Designing a nanobody against a Rhodococcus ANTAR domain-containing protein

A helical surface that mixes exposed hydrophobic side chains with carboxylates poses an awkward chemical problem. A binder has to cover the greasy parts without stripping water from charges it cannot pair. Here the surface belonged to an ANTAR domain-containing protein from Rhodococcus, and the binder was a nanobody (VHH). All structures were predicted, and all effects on binding were computed from those models rather than measured.

Target sequence: MTIEAHRDTRATRHLSALDAAIQILITARGSSYSADQAFDELLDSSMRHQVDVGDLAEALADLADGMHPDADDHRRARDVATREWGALLPGDTG

Starting nanobody: QVKLQESGGGLVQPGGSLRLSCASSVPVSDLFYEGWYRQAPGKQRELVAGIMINGHIRYADSVKGRFTISRDDAKNTVFLQMNSLTTEDTAVYYCNALHLTDTGLDNYWGQGTQVTVSS

Backbone model:
């Protein structure tokens, strides 16, 4: 059992991002919106835009935190997340 | 790389039943998620049923009580049992899977199987 390698892999980051993105959607859409519905929404968005679902989950988490990462390697995922969920999330923090 | 192959589609009369199969090139017990989606002509692809690695199952409202998703680890296959079919169920049905690997959470689709409900 190799614990240390799995804690820091891309797979670990994607799984954490997926959990966060699901929670963000549940919070934003209300108490009757389930984790399953949130997962299906992420997967559907990933399919329609041909963006890796893990990258998309990271982009949604960043959008919800108000972050604008400088790296361009996930620009399409960030653009998709903004288009899909920008209006859903609180864009007015003041 | 995961390969998914759907089978079991065909022509059936209203009120009939079909059983769709999605065979996986990796153990289905290792898939984070496996689901069935369908697309009718001129419509967007929609969820039919899904099963998470932890056994949690979801159905679209339009199929609840009529369709059953199940996973058979010994056969490396996820099934969709479709009962009480109507013409509204006519579509191409796609199997979908998410596989967690060291490189990330990878998304895979089968090629689809046609289901036609017609008298």
């Amino acid at each position: 059992m190799t614990i240390e390698a799995h804690r820091d892999t891309r797979a670990t980051r994607h799984l954490s991002a997926l959990d966060a993105a699901i929670q963000i959607l549940i919070t934003a859409r209300g108490s009757s919106y389930s984790a399953d519905q949130a997962f299906d929404e992420l997967l559907d968005s990933s399919m329609r835009h041909q963006v890796d679902v893990g990258d998309l989950a990271e982009a949604l988490a960043d959008l919800a935190d108000g972050m604008h990462p400088d790296a361009d390697d996930h620009r399409r995922a960030r653009d998709v997340a903004t288009r899909e969920w920008g209006a859903l999330l609180p864009g007015d923090t003041g | 790389q995961v390969k998914l192959q759907e089978s079991g589609g065909g022509l059936v009369q209203p009120g009939g039943s079909l059983r769709l199969s999605c065979a996986s090139s990796v153990p289905v017990s290792d898939l984070f998620y496996e689901g069935w989606y369908r697309q009718a002509p001129g419509k967007q692809r929609e969820l039919v049923a899904g099963i998470m690695i932890n056994g949690h199952i979801r159905y679209a409202d339009s199929v609840k009580g009529r369709f059953t998703i199940s996973r058979d680890d010994a056969k490396n296959t996820v099934f969709l049992q479709m009962n009480s079919l109507t013409t509204e169920d006519t579509a191409v049905y796609y199997c979908n899977a998410l596989h967690l690997t060291d490189t990330g959470l990878d998304n895979y689709w089968g090629q689809g199987t046609q289901v036609t409900v017609s008298s």

Numbering is sequential along each chain, with no antibody scheme applied. Each design was made from, and compared with, the best one so far, which I call the working design. At the outset this was the starting nanobody, which the modelling could not place reliably on the target.

1. The first replacement was His99Phe in CDR3, where the histidine had no assignable contacts. The variant probably bound the target about equally. Its position stayed uncertain too, so the more hydrophobic ring offered nothing to interpret, and the starting sequence was kept.

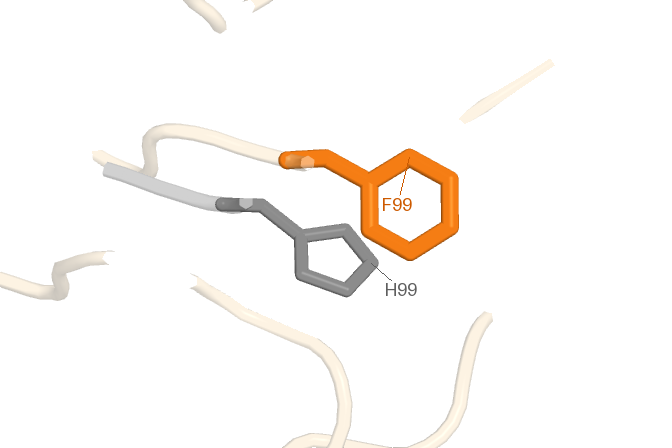
His99Phe, with no target residue near enough to draw; close-ups show old side chains in gray, new ones in orange and target residues in blue. In every panel, a dashed line is a polar contact in that particular model; the text goes by what most predictions agree on, which may be fewer bonds.

2. Thr101Trp and Thr103Asp went into CDR3 together, replacing threonines with no known partners. Relative to the working design, the pair made a poorer predicted binder and was dropped. There was still no trustworthy binding mode, and the effects of the bulky indole and the new charge could not be separated.

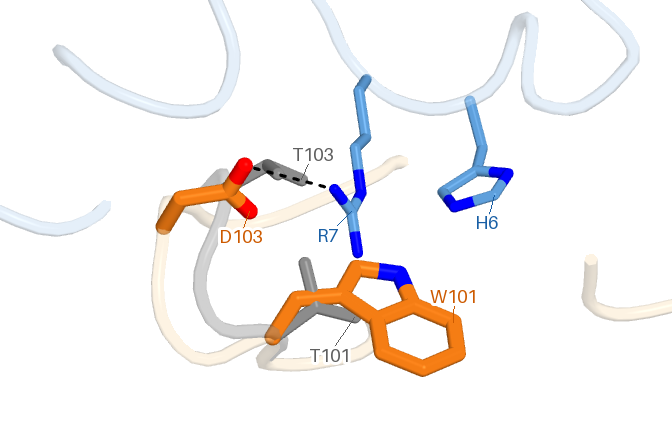
Thr101Trp and Thr103Asp with target His6 and Arg7, the old binder laid onto the new pose.

3. Tyr33Phe in CDR1 was combined with Leu105Tyr in CDR3, again with no dependable contacts for either original residue. The combination was predicted to be detrimental to binding and was discarded. One change removed a hydroxyl and the other added an aromatic ring, but the complex remained too uncertain to blame either.

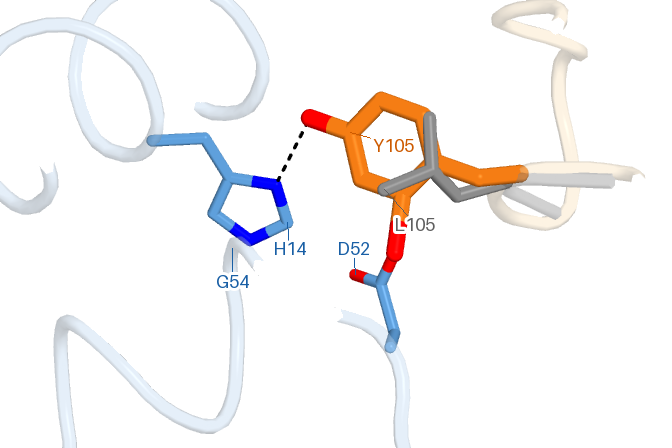
Leu105Tyr with target His14, Asp52 and Gly54, the old binder laid onto the new pose.

4. Thr101Glu put a carboxylate in CDR3, at a position still without identifiable partners. This variant was predicted to bind far better and became the working design. The nanobody now had a credible position on the target, yet Glu101 only grazed target Ala11. So light a contact did not explain the gain; an indirect effect on the loop's conformation was one possibility.

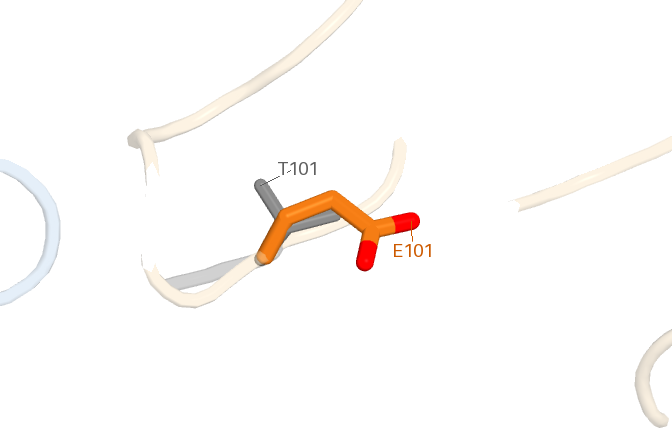
Thr101Glu, with no target residue close enough to be drawn.

5. Next came Tyr33Ile in CDR1 with Asn107Ala in CDR3. The tyrosine had rested against target Phe39 and Leu43, while the asparagine had brushed target Met47. Together they made the nanobody a far poorer predicted binder, with no reliable placement, and were rejected. Losing a broad ring over hydrophobic side chains was a plausible cause, although the alanine could also have contributed.

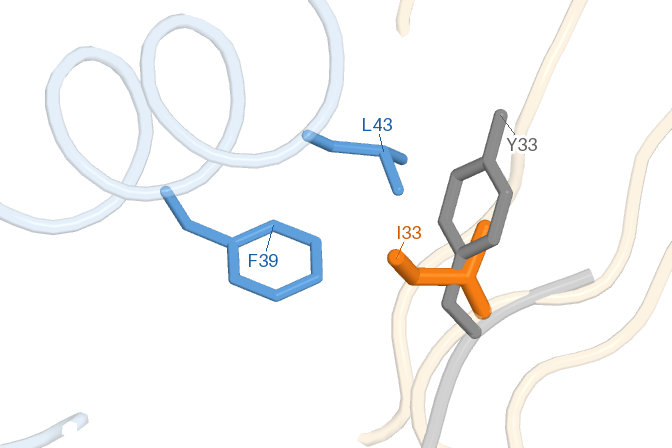
Tyr33Ile with target Phe39 and Leu43, the variant superposed on the earlier design's pose.

6. Thr103His replaced a CDR3 residue that hydrogen bonded through its backbone to target Arg10. The change was likely very detrimental to binding, and threonine stayed. The model no longer settled on a binding mode. Histidine has the same backbone groups, so I suspect its larger side chain disturbed the loop's approach to the helix.

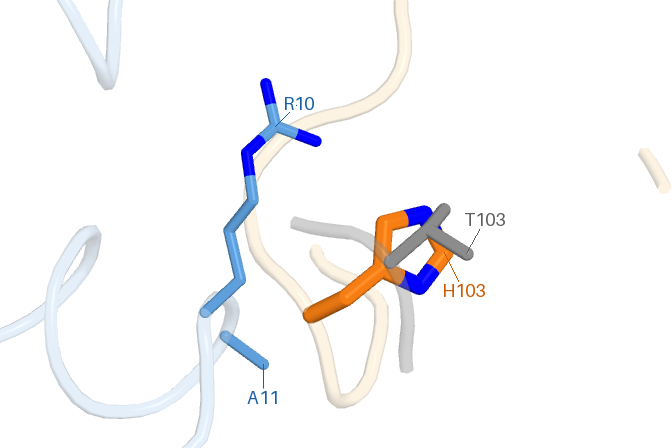
Thr103His with target Arg10 and Ala11, the variant superposed on the earlier design's pose.

7. Gly104Arg added a long cationic side chain where the CDR3 glycine had made light contact with target Arg10, Ala11 and His14. The variant probably bound far worse and was set aside. Its placement became uncertain. A glycine so close to a helix may leave no room for a side chain, or may adopt backbone angles that other residues find costly.

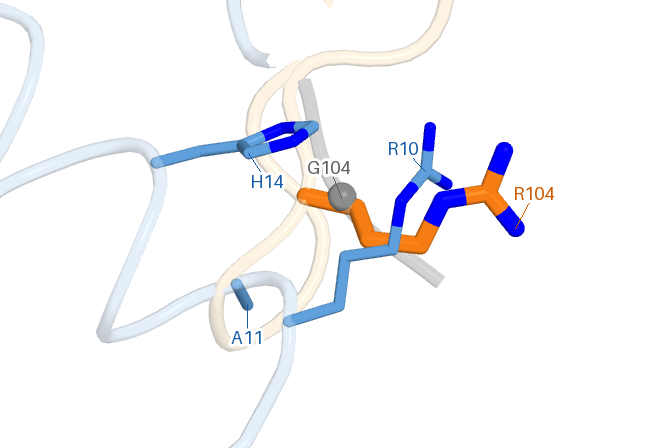
Gly104Arg with target Arg10, Ala11 and His14, the variant laid onto the earlier design's pose.

8. In CDR2, His56Met replaced a ring that lay against target Asp36 and hydrogen bonded to target Asp40. The replacement made a much poorer predicted binder than the working design and was not kept. No dependable complex emerged. A flexible thioether may have been a poor substitute for a flat ring with a polar edge beside these carboxylates.

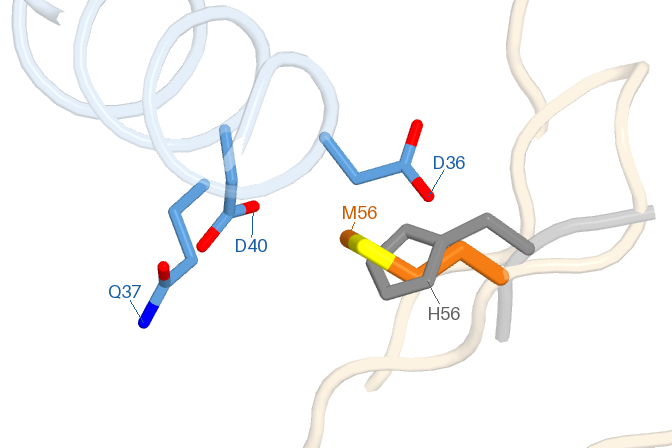
His56Met with target Asp36, Gln37 and Asp40.

9. Gly104Ser returned to the CDR3 glycine that skimmed target Arg10, Ala11 and His14. It was predicted to be strongly detrimental, so glycine remained. The binding mode again became unclear. Serine is small and uncharged, which suggested that arginine's length and charge had not been the whole problem.

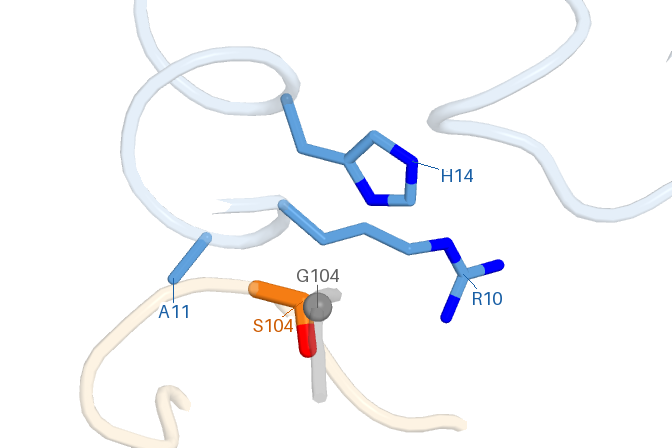
Gly104Ser with target Arg10, Ala11 and His14, the variant laid onto the earlier design's pose.

10. Arg58Lys kept the positive charge of a CDR2 residue that lay along target Asp40 and formed a salt bridge with target Asp44. The variant probably bound far worse and was rejected. It could not be positioned with confidence. Charge alone was apparently insufficient: arginine reaches farther, and its flat guanidinium can engage carboxylates in ways that lysine's amine cannot.

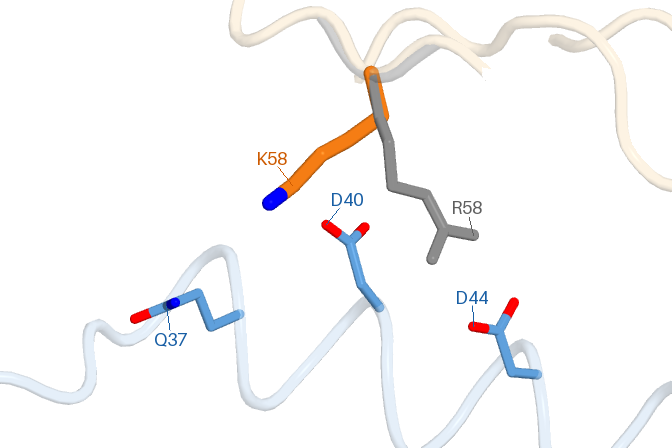
Arg58Lys with target Gln37, Asp40 and Asp44, the variant superposed on the earlier design's pose.

11. Asn54Ser and His56Tyr were made together in CDR2. The asparagine had hydrogen bonded to target Asp36, while the histidine had leaned on Asp36 and hydrogen bonded to Asp40. The pair made a better predicted binder and was carried forward. Ser54 retained the bond to Asp36, and Tyr56 still lay against that residue but lacked the bond to Asp40. Elsewhere, binder Met52 gained contact with target Asp40, and binder Tyr33 lost contact with target Phe39. Neither replacement could be credited alone. Set beside the methionine result, this suggested that a ring at position 56 mattered more than that particular hydrogen bond.

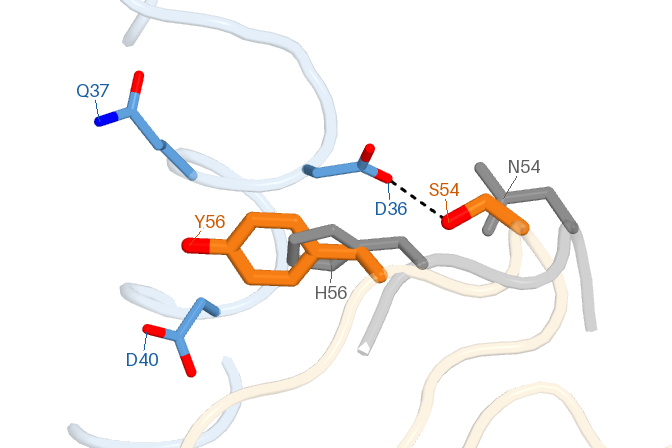
Asn54Ser and His56Tyr with target Asp36, Gln37 and Asp40.

12. Leu105Val shortened a CDR3 side chain that nestled against target His14 and Val53, while its backbone hydrogen bonded to His14. The change was likely detrimental to binding, and leucine was retained. Valine preserved the backbone bond but lost the packing against both residues, presumably because it could not reach far enough.

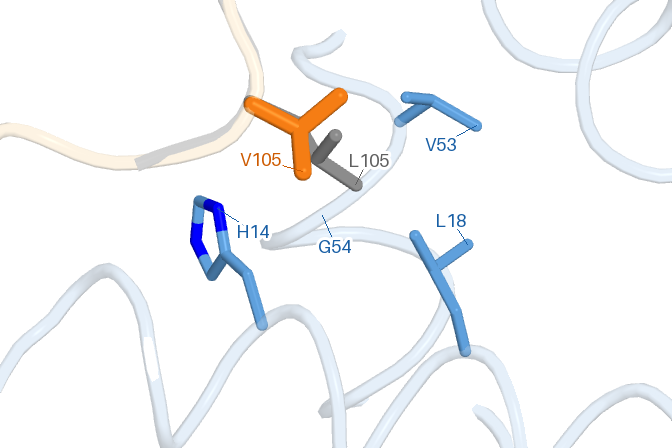
Leu105Val with target His14, Leu18, Val53 and Gly54.

13. Gly104Glu put a negative charge on the CDR3 position lightly touching target Arg10, Ala11 and His14. The variant was predicted to bind far worse and was dropped. It had no reliable placement, despite the chance of pairing with Arg10. Positive, neutral and negative side chains had all been costly here, pointing to a need for glycine's small size or backbone freedom.

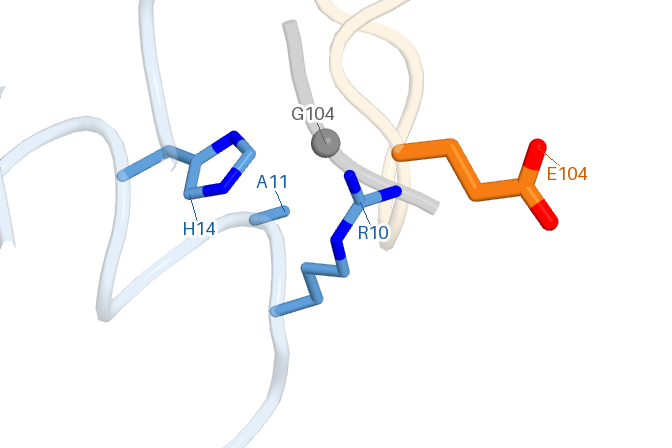
Gly104Glu with target Arg10, Ala11 and His14, the variant laid onto the earlier design's pose.

14. Leu100Ile moved the branch point of a CDR3 side chain that sat against target Ala11 and Leu15. It gave an essentially equivalent predicted binder, and the working design was unchanged. Isoleucine touched the same residues, so this patch seemed to accept either aliphatic shape at that size.

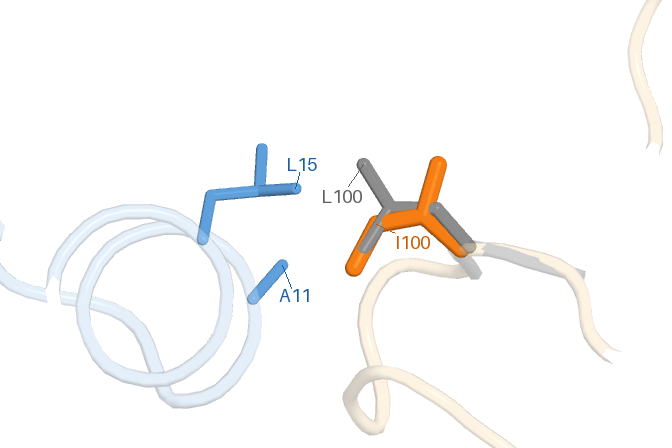
Leu100Ile with target Ala11 and Leu15.

15. Leu100Phe placed a ring at the same position, where leucine had covered target Ala11 and Leu15. It was likely detrimental to binding and was not adopted. Phenylalanine kept Leu15 and reached Leu18, but gave up Ala11. Binder Phe32 also lost its contact with target Leu15, and binder Leu105 its packing against target His14. The larger ring appeared to gain its new contact by unsettling its neighbors.

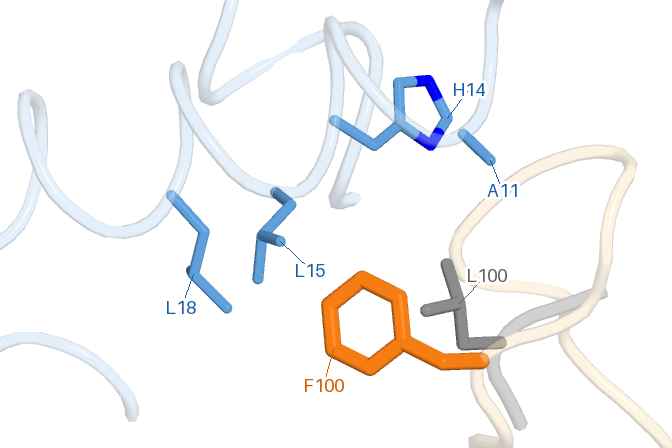
Leu100Phe with target Ala11, His14, Leu15 and Leu18.

16. Thr103Ser removed a methyl group from the CDR3 residue whose backbone bonded to target Arg10. The variant probably bound about equally, so threonine stayed. Serine kept the backbone hydrogen bond. Taken with the histidine result, this suggested that the position needed a small side chain but not the methyl itself.

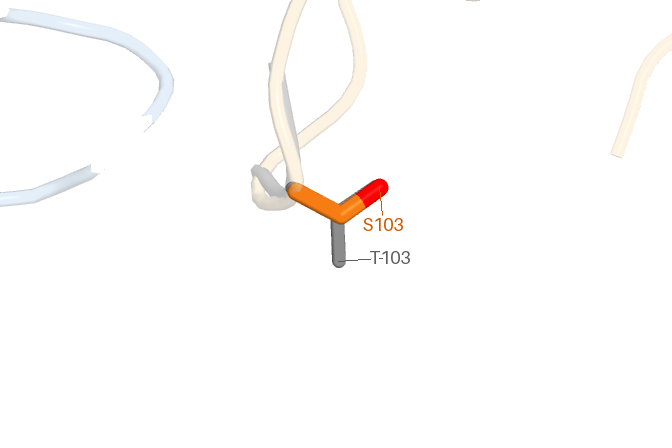
Thr103Ser, with no target residue close enough to be drawn.

17. Met52Gln replaced a CDR2 side chain in contact with target Asp36, Phe39 and Asp40. The replacement made a better predicted binder and entered the working design. Glutamine still rested against Phe39, gave up the Asp40 contact and hydrogen bonded to the backbone of Asp36. A side chain of similar length with an amide tip probably suited this boundary between hydrophobic and polar surface.

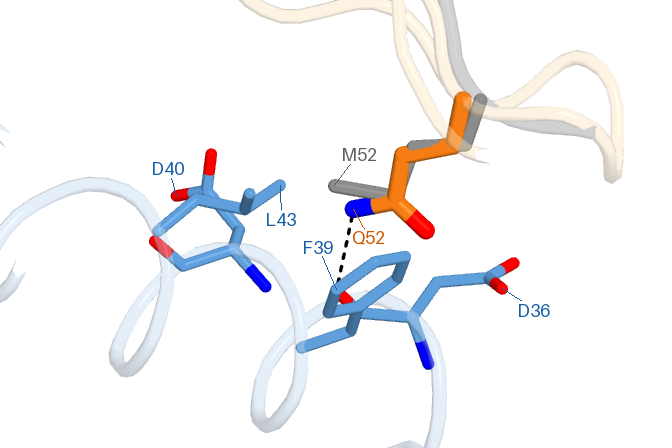
Met52Gln with target Asp36, Phe39, Asp40 and Leu43.

18. Phe32Leu took the ring from a CDR1 residue that spanned target Leu15, Leu18 and Phe39. The change was likely neutral for binding, and phenylalanine was kept. Leucine touched only Phe39. The contacts did not explain why this cost so little, although binder Leu100 may have covered enough of the patch already.

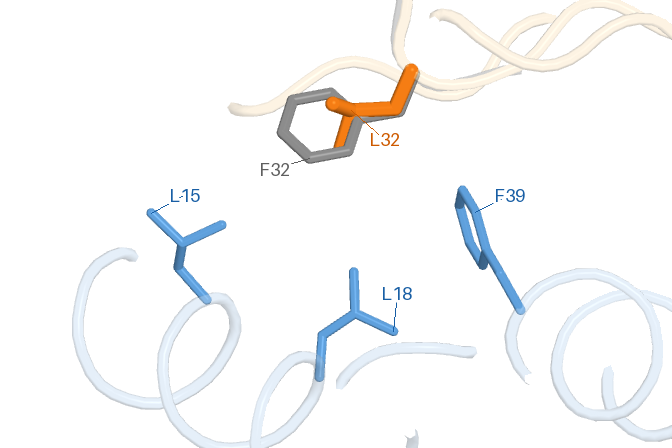
Phe32Leu with target Leu15, Leu18 and Phe39.

19. Asp106Gln neutralized a CDR3 carboxylate that sat close to the like charge of target Asp52. The variant probably bound about equally and was not carried forward. Glutamine removed the clash of charges and made only glancing contact with target Arg10. Any repulsion may have been weak to begin with, perhaps screened by water.

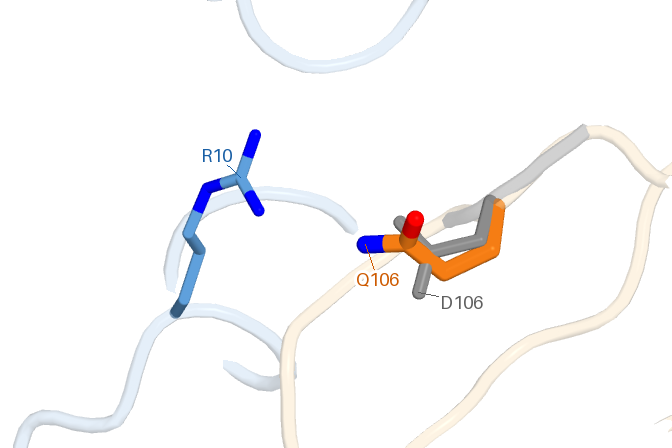
Asp106Gln with target Arg10.

The best design overall came from step 17 and carried Met52Gln, Asn54Ser, His56Tyr and Thr101Glu. It was predicted to bind far better than the starting nanobody, with a confidently modelled interface.

Final nanobody: QVKLQESGGGLVQPGGSLRLSCASSVPVSDLFYEGWYRQAPGKQRELVAGIQISGYIRYADSVKGRFTISRDDAKNTVFLQMNSLTTEDTAVYYCNALHLEDTGLDNYWGQGTQVTVSS

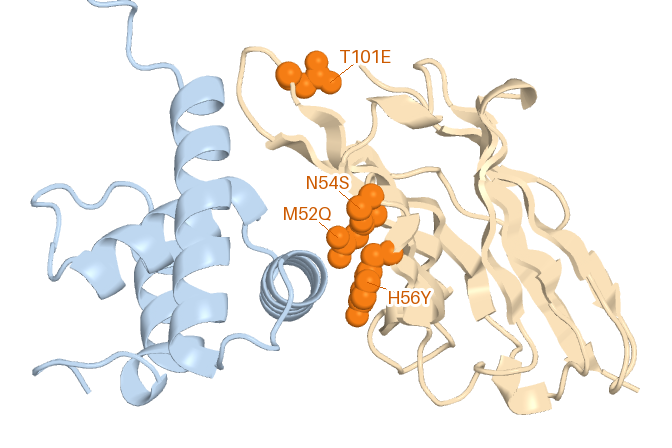
The whole final complex, with the target in pale blue, the binder in pale orange and side chains that differ from the start as orange spheres.

So what did the predictions favor against this target? Over its hydrophobic surface, they favored nonpolar side chains of the right reach. Binder position 100 took leucine or isoleucine against target Ala11 and Leu15, position 105 preferred leucine against His14 and Val53, and position 32 accepted phenylalanine or leucine against Phe39. Binder Tyr33 covered target Leu43, binder Leu98 met Phe39 and Val53, and framework Tyr37 and Trp109 lay against Met47, though none of these was changed in isolation.

At the target's acidic stretch, the models favored polar and aromatic groups from CDR2. Binder Gln52 bonded to the backbone of Asp36, Ser54 also bonded to Asp36, and the Tyr56 ring ended up across Asp36, Gln37 and Asp40. Binder Arg58 formed salt bridges with Asp40 and Asp44.

Along the target's Arg10 to His14 stretch, they favored a close approach by the CDR3 backbone, with threonine or serine at 103 and glycine at 104. They also strongly favored glutamate over threonine at 101, for reasons its contacts did not reveal. The binder changes they argued against were any side chain at 104, bulk at 100 or 103, a shorter residue at 105, methionine at 56 and lysine in place of Arg58.